Engineer: The target is a Bacillaceae transglycosylase: MNVTCNEGCQKEFKITEIKTDLVEKLPGNVERFYFACPNCAQVYTSYFLDDSMKEMQQEIRELKSKQNLKIKQKNRLMTLTRKLAAMNERHKKAYREATENHG

The starting binder is a nanobody, numbered sequentially along its chain: QVQLVESGGGLVQAGDSLRLSCAASGRIYDLYAIAWFRQAPGKEREFVAAIEWERSLTYYADSVRGRFTISKDNAKNTVNLRMNSLKSEDTAIYYCAAMLVGLDYDIDTEKLYDYWGQGTQVTVSS

Structure prediction before any mutation:
Amino acid sequence: MNVTCNEGCQKEFKITEIKTDLVEKLPGNVERFYFACPNCAQVYTSYFLDDSMKEMQQEIRELKSKQNLKIKQKNRLMTLTRKLAAMNERHKKAYREATENHG
Amino acid sequence: QVQLVESGGGLVQAGDSLRLSCAASGRIYDLYAIAWFRQAPGKEREFVAAIEWERSLTYYADSVRGRFTISKDNAKNTVNLRMNSLKSEDTAIYYCAAMLVGLDYDIDTEKLYDYWGQGTQVTVSS
């Protein structure tokens, strides 16, 4: 799989060339996962996790590994996925405000 | 919650170009990514291309890099796949899919996509 470094050098790189274990610790026991373009070092934030999100992530992975989910399991999966997305968005907004100008 | 509707499929000749569109509606403001997958007869569904919803970082399978371009139209909430230099090997049903949250570096993993369109047929004759 090839990625174009749209915010940096505009060169393509293979996703297998990046380090996926780069983590920045933020206030409130939040972790920011990121990677850098192997050609120009342009940084891209991948996602944010806190402790409760890690638990939800694990349950989502378990539910998605099953072949035939019952209705209650499908509803649980969607509820968890939406909650996780909302929590990630909240951390992303807080990070953006802390690292950029605000009005 | 999220609806995806593909369009633009059809019958074309090898070497032709074709543009697929994926119209997204519903609760779409917090999507992480939209991707195209394809499934040829008798084969497993495979990743084609993806675009991140907010920062527009683009991803391509090796088999399509340099020939296909994924882009986003924010005004229409559509994601487009422009397919150039089409080959018979590109014959497949093309599916649009949406990922709500990116939690791993596996944007090409179909299990992580939460919503799927119905598919649109692309047939490339020699």
């Amino acid at each position: 799989m090839n990625v174009t470094c749209n915010e940096g050098c505009q060169k393509e790189f293979k996703i297998t060339e990046i380090k996926t274990d780069l983590v920045e610790k933020l206030p409130g026991n939040v972790e920011r996962f990121y990677f850098a373009c192997p050609n120009c070092a342009q940084v891209y934030t991948s996602y944010f996790l806190d402790d409760s999100m890690k638990e939800m992530q694990q349950e989502i992975r378990e539910l998605k590994s099953k072949q035939n989910l019952k209705i209650k399991q499908k509803n649980r999966l969607m509820t968890l996925t939406r909650k996780l997305a909302a929590m990630n968005e909240r951390h992303k907004k807080a990070y953006r405000e802390a690292t950029e100008n605000h009005g | 919650q999220v609806q995806l509707v593909e369009s633009g499929g059809g019958l074309v000749q090898a070497g032709d170009s074709l543009r697929l569109s994926c119209a997204a509606s519903g609760r779409i403001y917090d999507l992480y990514a939209i991707a195209w997958f394809r499934q040829a007869p008798g084969k497993e569904r495979e990743f084609v291309a993806a675009i991140e919803w907010e920062r527009s970082l683009t991803y391509y399978a090796d088999s399509v890099r340099g020939r296909f371009t994924i882009s986003k139209d924010n005004a229409k909430n559509t994601v487009n796949l422009r397919m150039n230099s089409l080959k018979s090997e590109d014959t497949a049903i093309y599916y649009c899919a949406a990922m709500l949250v990116g939690l791993d570096y596996d944007i090409d993993t179909e299990k992580l996509y939460d919503y799927w369109g119905q598919g649109t047929q692309v047939t490339v004759s020699s």

Analyst: All the structures and outcomes here are computed predictions, with no experimental test behind them.

Engineer: Binder Leu57 rests against target Val3 and Tyr44. Tell me plainly whether p.Leu57Tyr helps or harms binding.

Analyst: It harms predicted binding severely. The variant cannot be placed reliably on the target, so its contacts are unknown. The larger, more rigid ring may not fit where leucine does.

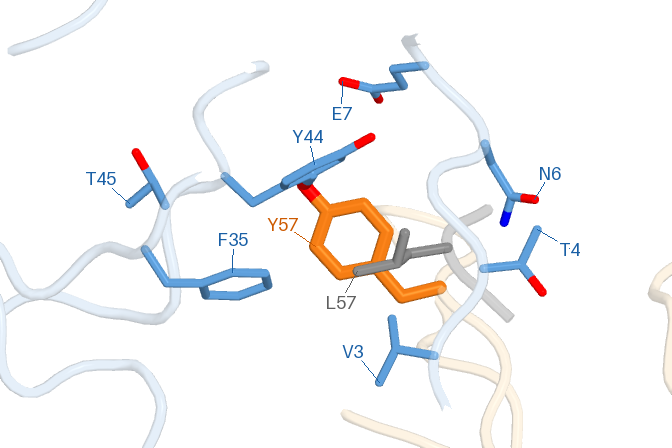
The p.Leu57Tyr site, with the old side chain gray, the new one orange, and target residues including Val3, Phe35 and Tyr44 blue. In every panel, a dashed line is a polar contact in that particular model; a bond that most other predictions lack is treated as absent in the text.

Engineer: In the binder's CDR3, Asp114 forms a salt bridge with target Lys64, while Tyr115 touches target Met78 and hydrogen-bonds to Arg82. Would p.Asp114Ser + p.Tyr115Arg disrupt binding?

Analyst: Yes, modelled binding weakens. Neither new residue keeps a steady contact, and binder Arg27 and Asp30 lose target Arg82. Binder Asp106 takes over the Lys64 bridge, but that apparently cannot offset the combined losses.

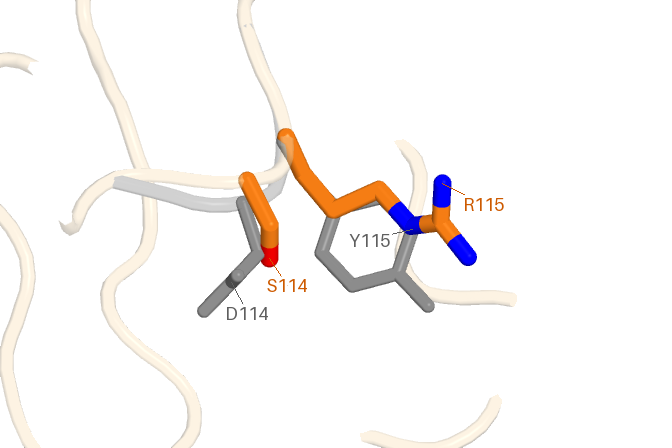
The p.Asp114Ser + p.Tyr115Arg sites, with the parent overlaid on the variant's pose and no target residue within drawing range.

Engineer: Binder Tyr59 touches target Met1 and Val3, binder Tyr105 sits among target Ile18, Thr20, Phe35 and Ser46, and binder Leu112's backbone hydrogen-bonds to target Lys64. Is p.Tyr59Glu + p.Tyr105Ile + p.Leu112Lys neutral?

Analyst: No, it is predicted to be highly detrimental, and no dependable binding arrangement emerges. Removing the well-surrounded Tyr105 ring is a plausible cause, though the three changes cannot be separated.

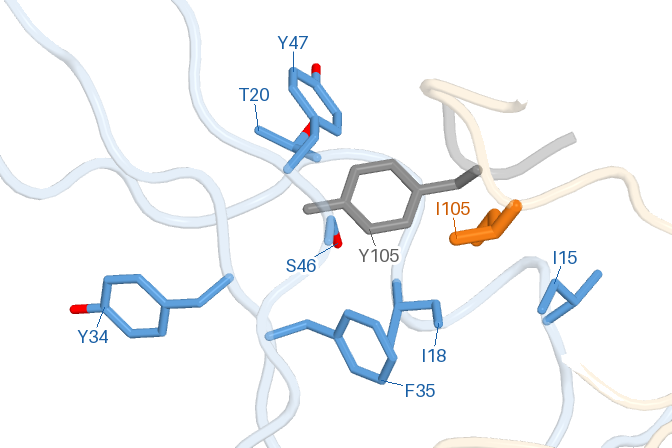
The p.Tyr105Ile site with target Ile18, Thr20, Phe35 and Ser46.

Engineer: Binder Ser56 hydrogen-bonds through its backbone to target Asn6, and binder Asp114 still pairs with target Lys64. What would you expect from p.Ser56Gly + p.Asp114Tyr?

Analyst: Expect stronger binding, probably, so this becomes the parent, the design that further changes build on. Gly56 only grazes Asn6, Tyr114 lies against target Met78, and binder Asp106 bridges to Lys64. Adding nonpolar contact while Lys64 keeps a partner may help, as may glycine's flexibility.

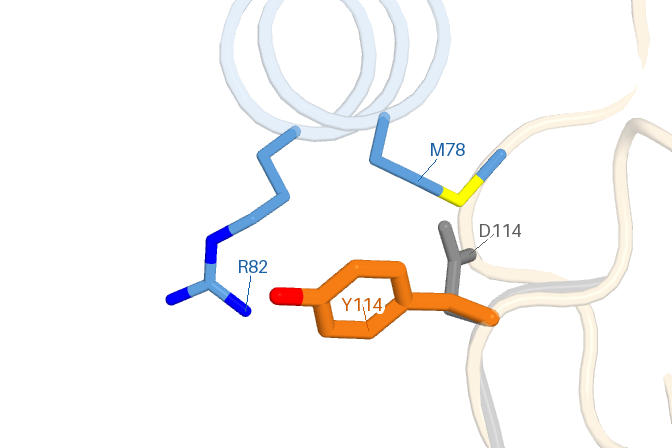
The p.Asp114Tyr site with target Met78 and Arg82, the earlier binder overlaid on the new pose.

Engineer: Binder Glu54 forms salt bridges with target Lys92 and Arg96, close to the like-charged Glu89, and binder Gly56 grazes target Asn6. True or false: p.Glu54Gln + p.Gly56Glu would outperform the parent.

Analyst: False, it is predicted to underperform badly, with no trustworthy pose. Neutral glutamine cannot keep those salt bridges, which may be the cost, but replacing glycine with an acid could also contribute.

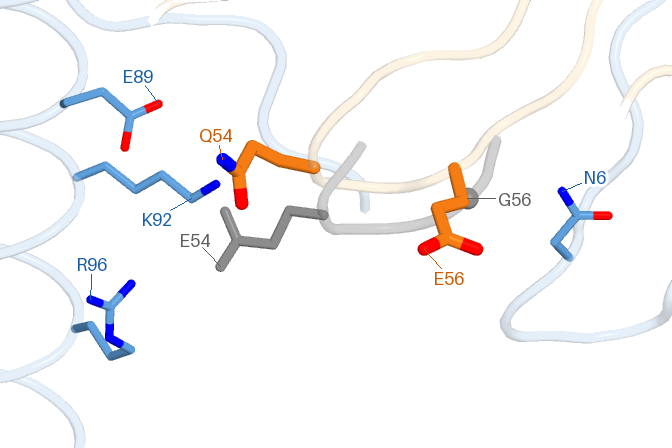
The p.Glu54Gln + p.Gly56Glu sites with target Asn6, Glu89, Lys92 and Arg96.

Engineer: Binder Leu57 touches target Asn6 and Tyr44, binder Thr58 pairs backbones with target Thr4, and binder Tyr105 occupies the patch around target Phe35. Would p.Leu57Ser + p.Thr58Tyr + p.Tyr105Gln be a step backward?

Analyst: Yes, predicted binding worsens sharply, and the binder's placement becomes uncertain. Two side chains that cover nonpolar surface turn smaller and more polar, a likely penalty, although no single change is isolated.

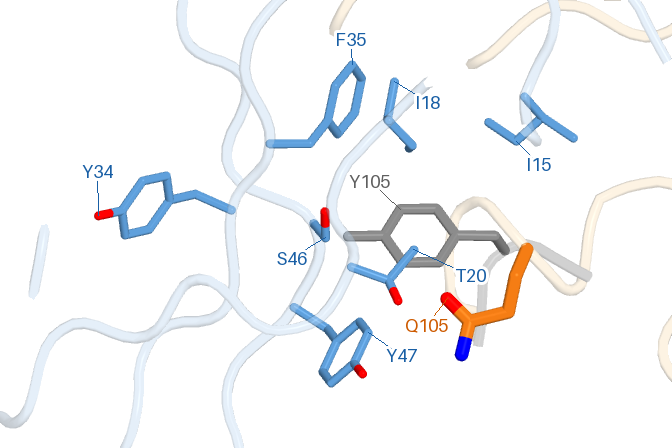
The p.Tyr105Gln site with target Ile15, Ile18, Thr20 and Phe35, the variant overlaid on the parent's pose.

Engineer: Binder Asp108 touches target Met1, and binder Lys111 hydrogen-bonds to the backbone of target Lys64 and Lys66. Does p.Asp108Asn + p.Lys111Pro help or harm?

Analyst: It harms computed binding greatly. Asn108 keeps the Met1 contact, but Pro111 merely brushes target Leu77. Proline cannot donate lysine's hydrogen bonds and may distort the loop, though losing the charge at 108 could matter too.

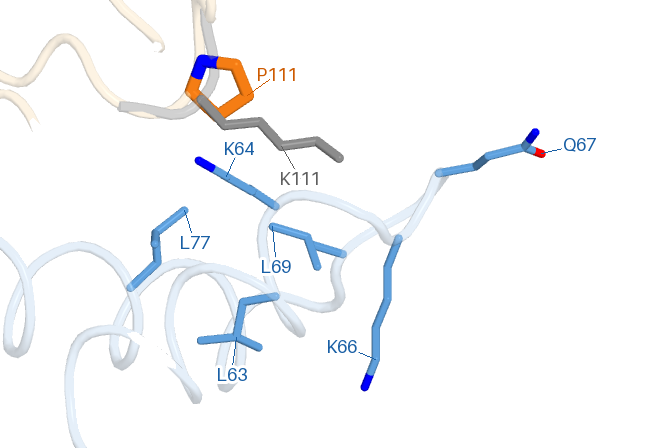
The p.Lys111Pro site with target Lys64, Lys66 and Leu77.

Engineer: Binder Glu52, in CDR2, has no steady target contact. Would p.Glu52Arg disrupt binding?

Analyst: No, it enhances predicted binding and is carried forward. Arg52 hydrogen-bonds to the backbone of target Thr45, replacing a bond from binder Arg55, which now forms a salt bridge with target Glu7. Binder Tyr32 also gains a bond to target Ser46's backbone. A long hydrogen-bond donor seems to suit this strand better than an acid does.

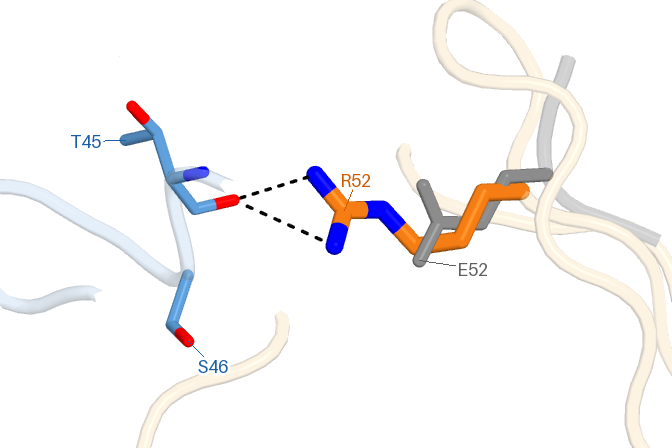
The p.Glu52Arg site with target Thr45 and Ser46.

Engineer: Binder Lys111 bonds to the backbone of target Lys64 and Lys66 and also touches Leu69. Is p.Lys111Arg a neutral change?

Analyst: No, it is strongly detrimental in the prediction. Arg111 hardly reaches Lys64, and binder Asp104 loses its salt bridges to target Arg61 and Lys64. Since the charge is unchanged, arginine's broad, flat tip probably fits poorly where lysine's compact one sits.

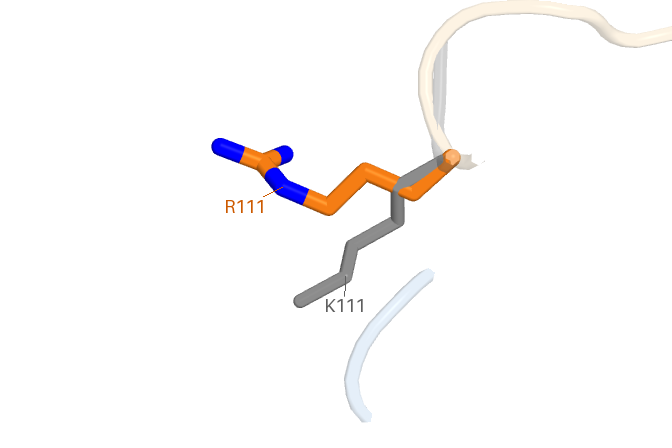
The p.Lys111Arg site, with the parent overlaid on the variant's pose and no target residue within drawing range.

Engineer: Binder Gly102, in CDR3, only skims target Ser46 and Tyr47. What would you expect from p.Gly102Trp?

Analyst: Expect weaker binding, likely. Trp102 makes only glancing contact with target Phe35 and Tyr47, while binder Leu103, Asp104 and Tyr105 lose contacts with target Tyr47, Lys64 and Ser46, respectively. In this parent, the ring seems to disturb its neighbours without settling in.

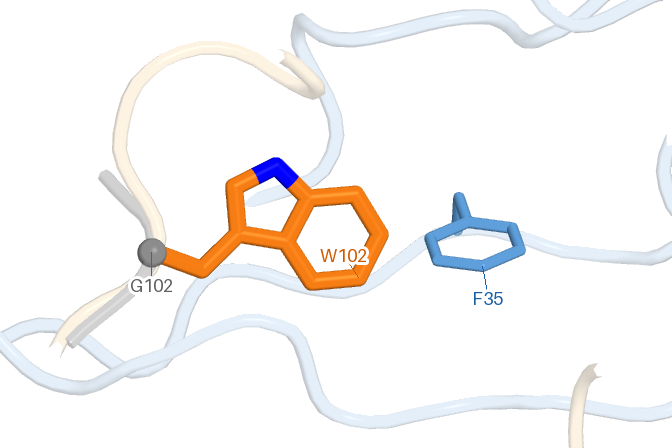
The p.Gly102Trp site with target Phe35.

Engineer: Binder Tyr59 touches target Met1 and Val3, binder Gly102 skims target Ser46 and Tyr47, and binder Tyr114 lies on target Leu77, Met78 and Thr81. True or false: p.Tyr59Gln + p.Gly102Trp + p.Tyr114Asp would outperform the parent.

Analyst: True, it is predicted to bind better, and it becomes the parent. Gln59 keeps both contacts, and Asp114 regains its bridge to target Lys64. Trp102 now nestles against target Phe33, Ser46 and Tyr47, with its backbone bonded to Gln57. Tryptophan alone is unfavorable, so one or both companion changes probably allow it to settle on this aromatic patch.

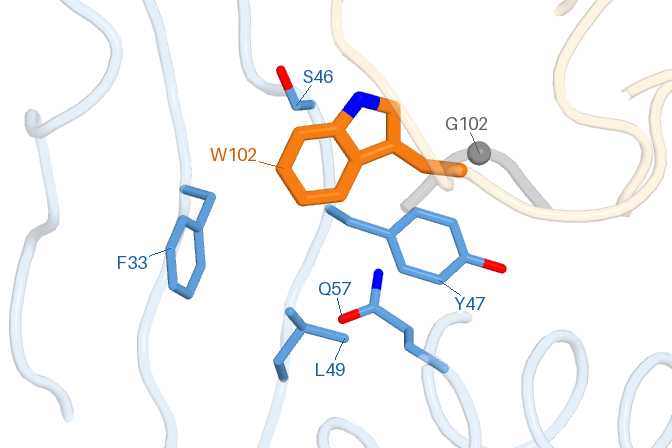
The p.Gly102Trp site with target Phe33, Ser46, Tyr47, Leu49 and Gln57.

Engineer: With binder Asp114 again paired to target Lys64, would p.Asp114Glu be a step backward?

Analyst: No, the prediction is more like standing still, and the parent keeps aspartate. Glu114 makes the same salt bridge, suggesting that the flexible lysine accommodates either length of acid.

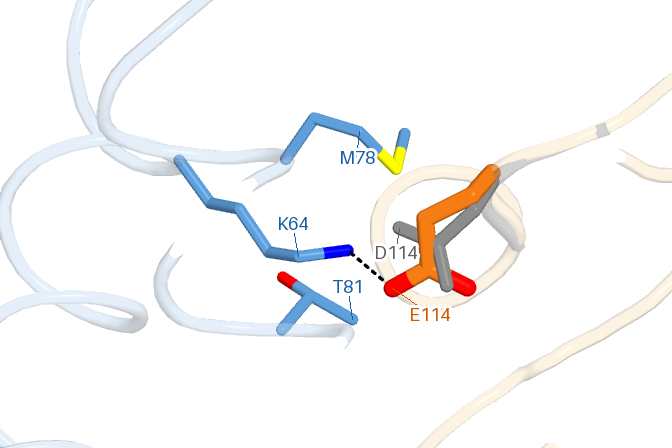
The p.Asp114Glu site with target Lys64, Met78 and Thr81.

Engineer: Binder Tyr32 touches target Tyr47, binder Lys111's backbone bonds to target Lys64, and binder Tyr115 touches target Met78. Tell me plainly whether p.Tyr32Trp + p.Lys111Arg + p.Tyr115Trp helps or harms.

Analyst: It harms modelled binding severely, leaving no reliable complex to inspect. Arg111 is a suspect because it is damaging alone in an earlier parent, but either bulkier ring could add crowding.

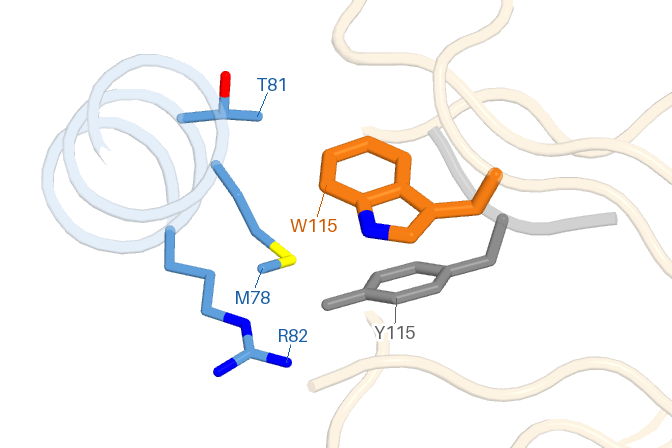
The p.Tyr115Trp site with target Met78, Thr81 and Arg82.

Engineer: Binder Leu112 now makes only faint contact with target Lys64. Would p.Leu112Pro disrupt binding?

Analyst: Yes, predicted binding is badly disrupted. Pro112 has no stable contact, binder Tyr105 loses target Ile18 and its bond to Thr20, and binder Tyr60 loses its backbone pairing with target Asn2. Proline's constrained backbone may reshape CDR3 and shift distant parts of the interface.

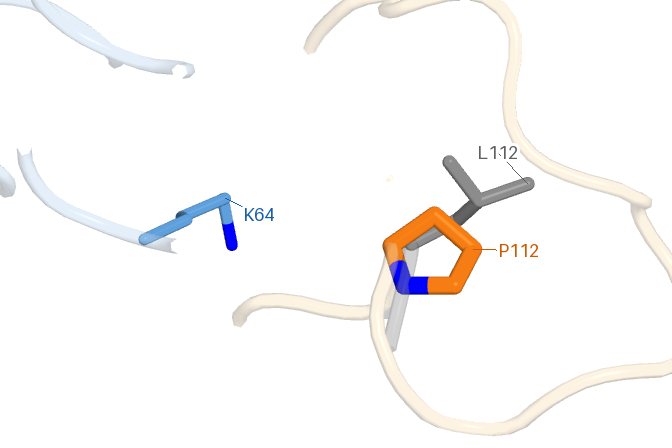
The p.Leu112Pro site with target Lys64.

Engineer: Binder Arg27 lies against target Arg82 despite their like charges, and binder Leu100 touches target Thr81 and Arg82. Is p.Arg27Lys + p.Leu100Ser neutral?

Analyst: No, it is computed to be very detrimental, with no convincing placement on the target. Serine likely gives up leucine's nonpolar contact with this helix, while lysine retains the like charge. Either change could be responsible.

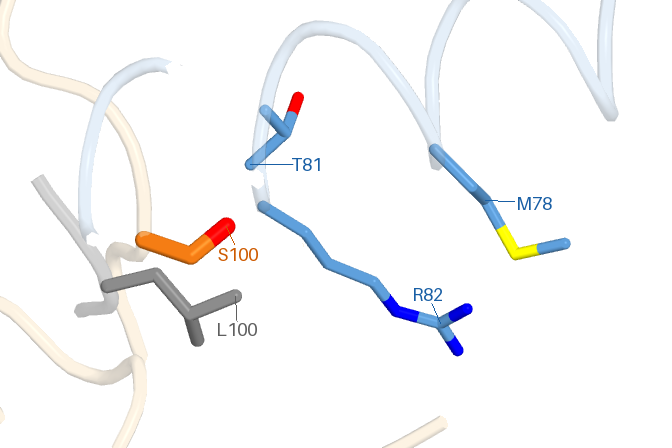
The p.Leu100Ser site with target Met78, Thr81 and Arg82.

Engineer: Binder Gln59 rests on target Met1 and Val3. What would you expect from p.Gln59Phe?

Analyst: Expect weaker binding, likely. Phe59 touches the same residues, but binder Trp102 loses target Phe33, and binder Tyr32 and Val101 lose target Tyr47. A ring at 59 may hold the binder in a position that suits Trp102 poorly, which would also explain why tryptophan is unfavorable in the parent with Tyr59.

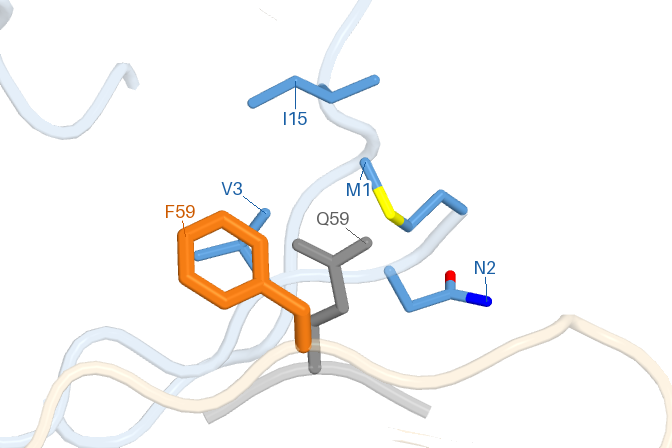
The p.Gln59Phe site with target Met1, Asn2, Val3 and Ile15.

Engineer: Binder Arg55 forms a salt bridge with target Glu7, and binder Leu100 touches target Thr81 and Arg82. True or false: p.Arg55Leu + p.Leu100Val would outperform the parent.

Analyst: False, the two roughly tie in the prediction, so the parent stays. Leu55 only brushes target Glu7, Tyr44 and Thr45, and Val100 keeps Thr81. Unless the changes offset each other, the bridge seems dispensable and a smaller nonpolar residue adequate at 100.

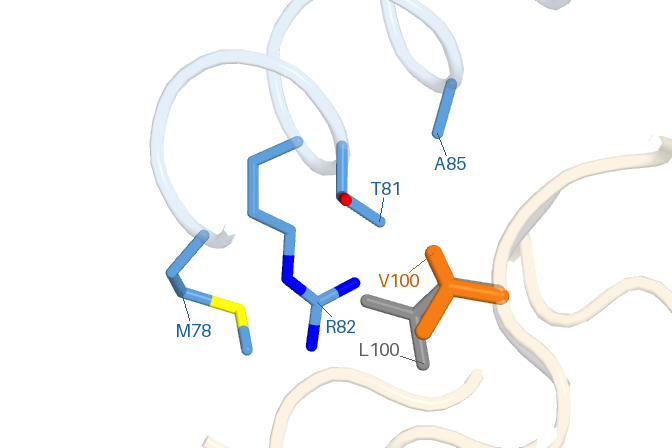
The p.Leu100Val site with target Met78, Thr81, Arg82 and Ala85.

Engineer: Binder Gly56 hydrogen-bonds through its backbone to target Asn6. Would p.Gly56Met be a step backward?

Analyst: No, predicted binding stays about level, and glycine is retained. Met56 makes backbone bonds to target Asn6 and Glu7 and leans on Glu7. The added contacts bring no clear gain, perhaps because this position works mainly through its backbone.

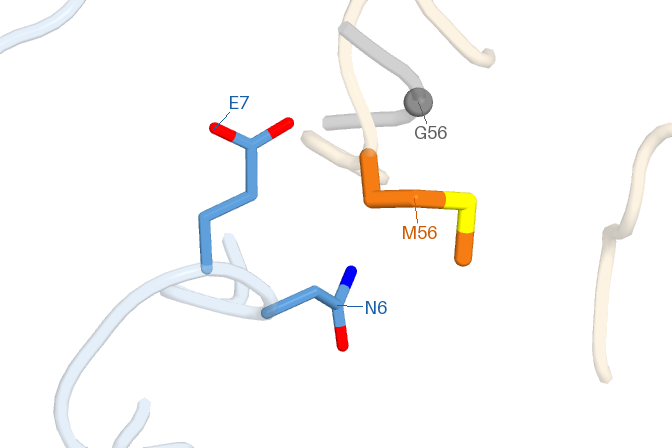
The p.Gly56Met site with target Asn6 and Glu7.

Engineer: Which design comes out best overall?

Analyst: The one carrying p.Glu52Arg + p.Ser56Gly + p.Tyr59Gln + p.Gly102Trp, with position 114 back at aspartate. Its interface is modelled with confidence, and it is predicted to bind far better than the starting design: QVQLVESGGGLVQAGDSLRLSCAASGRIYDLYAIAWFRQAPGKEREFVAAIRWERGLTQYADSVRGRFTISKDNAKNTVNLRMNSLKSEDTAIYYCAAMLVWLDYDIDTEKLYDYWGQGTQVTVSS

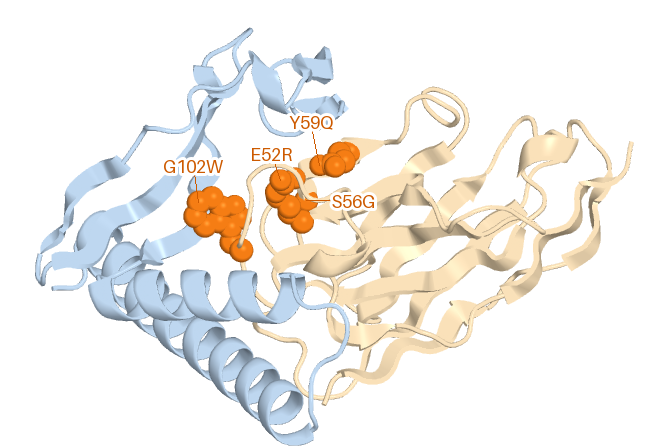
The whole final complex, with the target pale blue, the binder pale orange, and side chains that differ from the start as orange spheres.

Engineer: What does this target want from a binder?

Analyst: The predictions favor a CDR3 that covers nonpolar surface: binder Tyr105 against target Ile15, Ile18 and Phe35, binder Trp102 against target Phe33 and Tyr47, and aliphatic residues at binder 100, 101 and 103 along the helices. The tryptophan depends on context, appearing favorable alongside glutamine at 59 and an acid at 114.

In CDR2, they favor arginine at 52 to reach the target's strand, leucine at 57 against target Val3 and Tyr44, and backbone pairing from binder Thr58 and nearby Tyr60 to target Thr4 and Asn2. Acids suit the basic patches, with binder 54 facing target Lys92 and Arg96 and binder 114 facing target Lys64, though the evidence for 54 and 105 comes only from combined changes. Binder positions 55 and 56 look more tolerant.

The predictions argue against tyrosine at binder 57, a ring at 59 alongside Trp102, replacing Lys111 even with arginine, and proline at 112. More tentatively, they also disfavor smaller polar residues at 57, 100 and 105.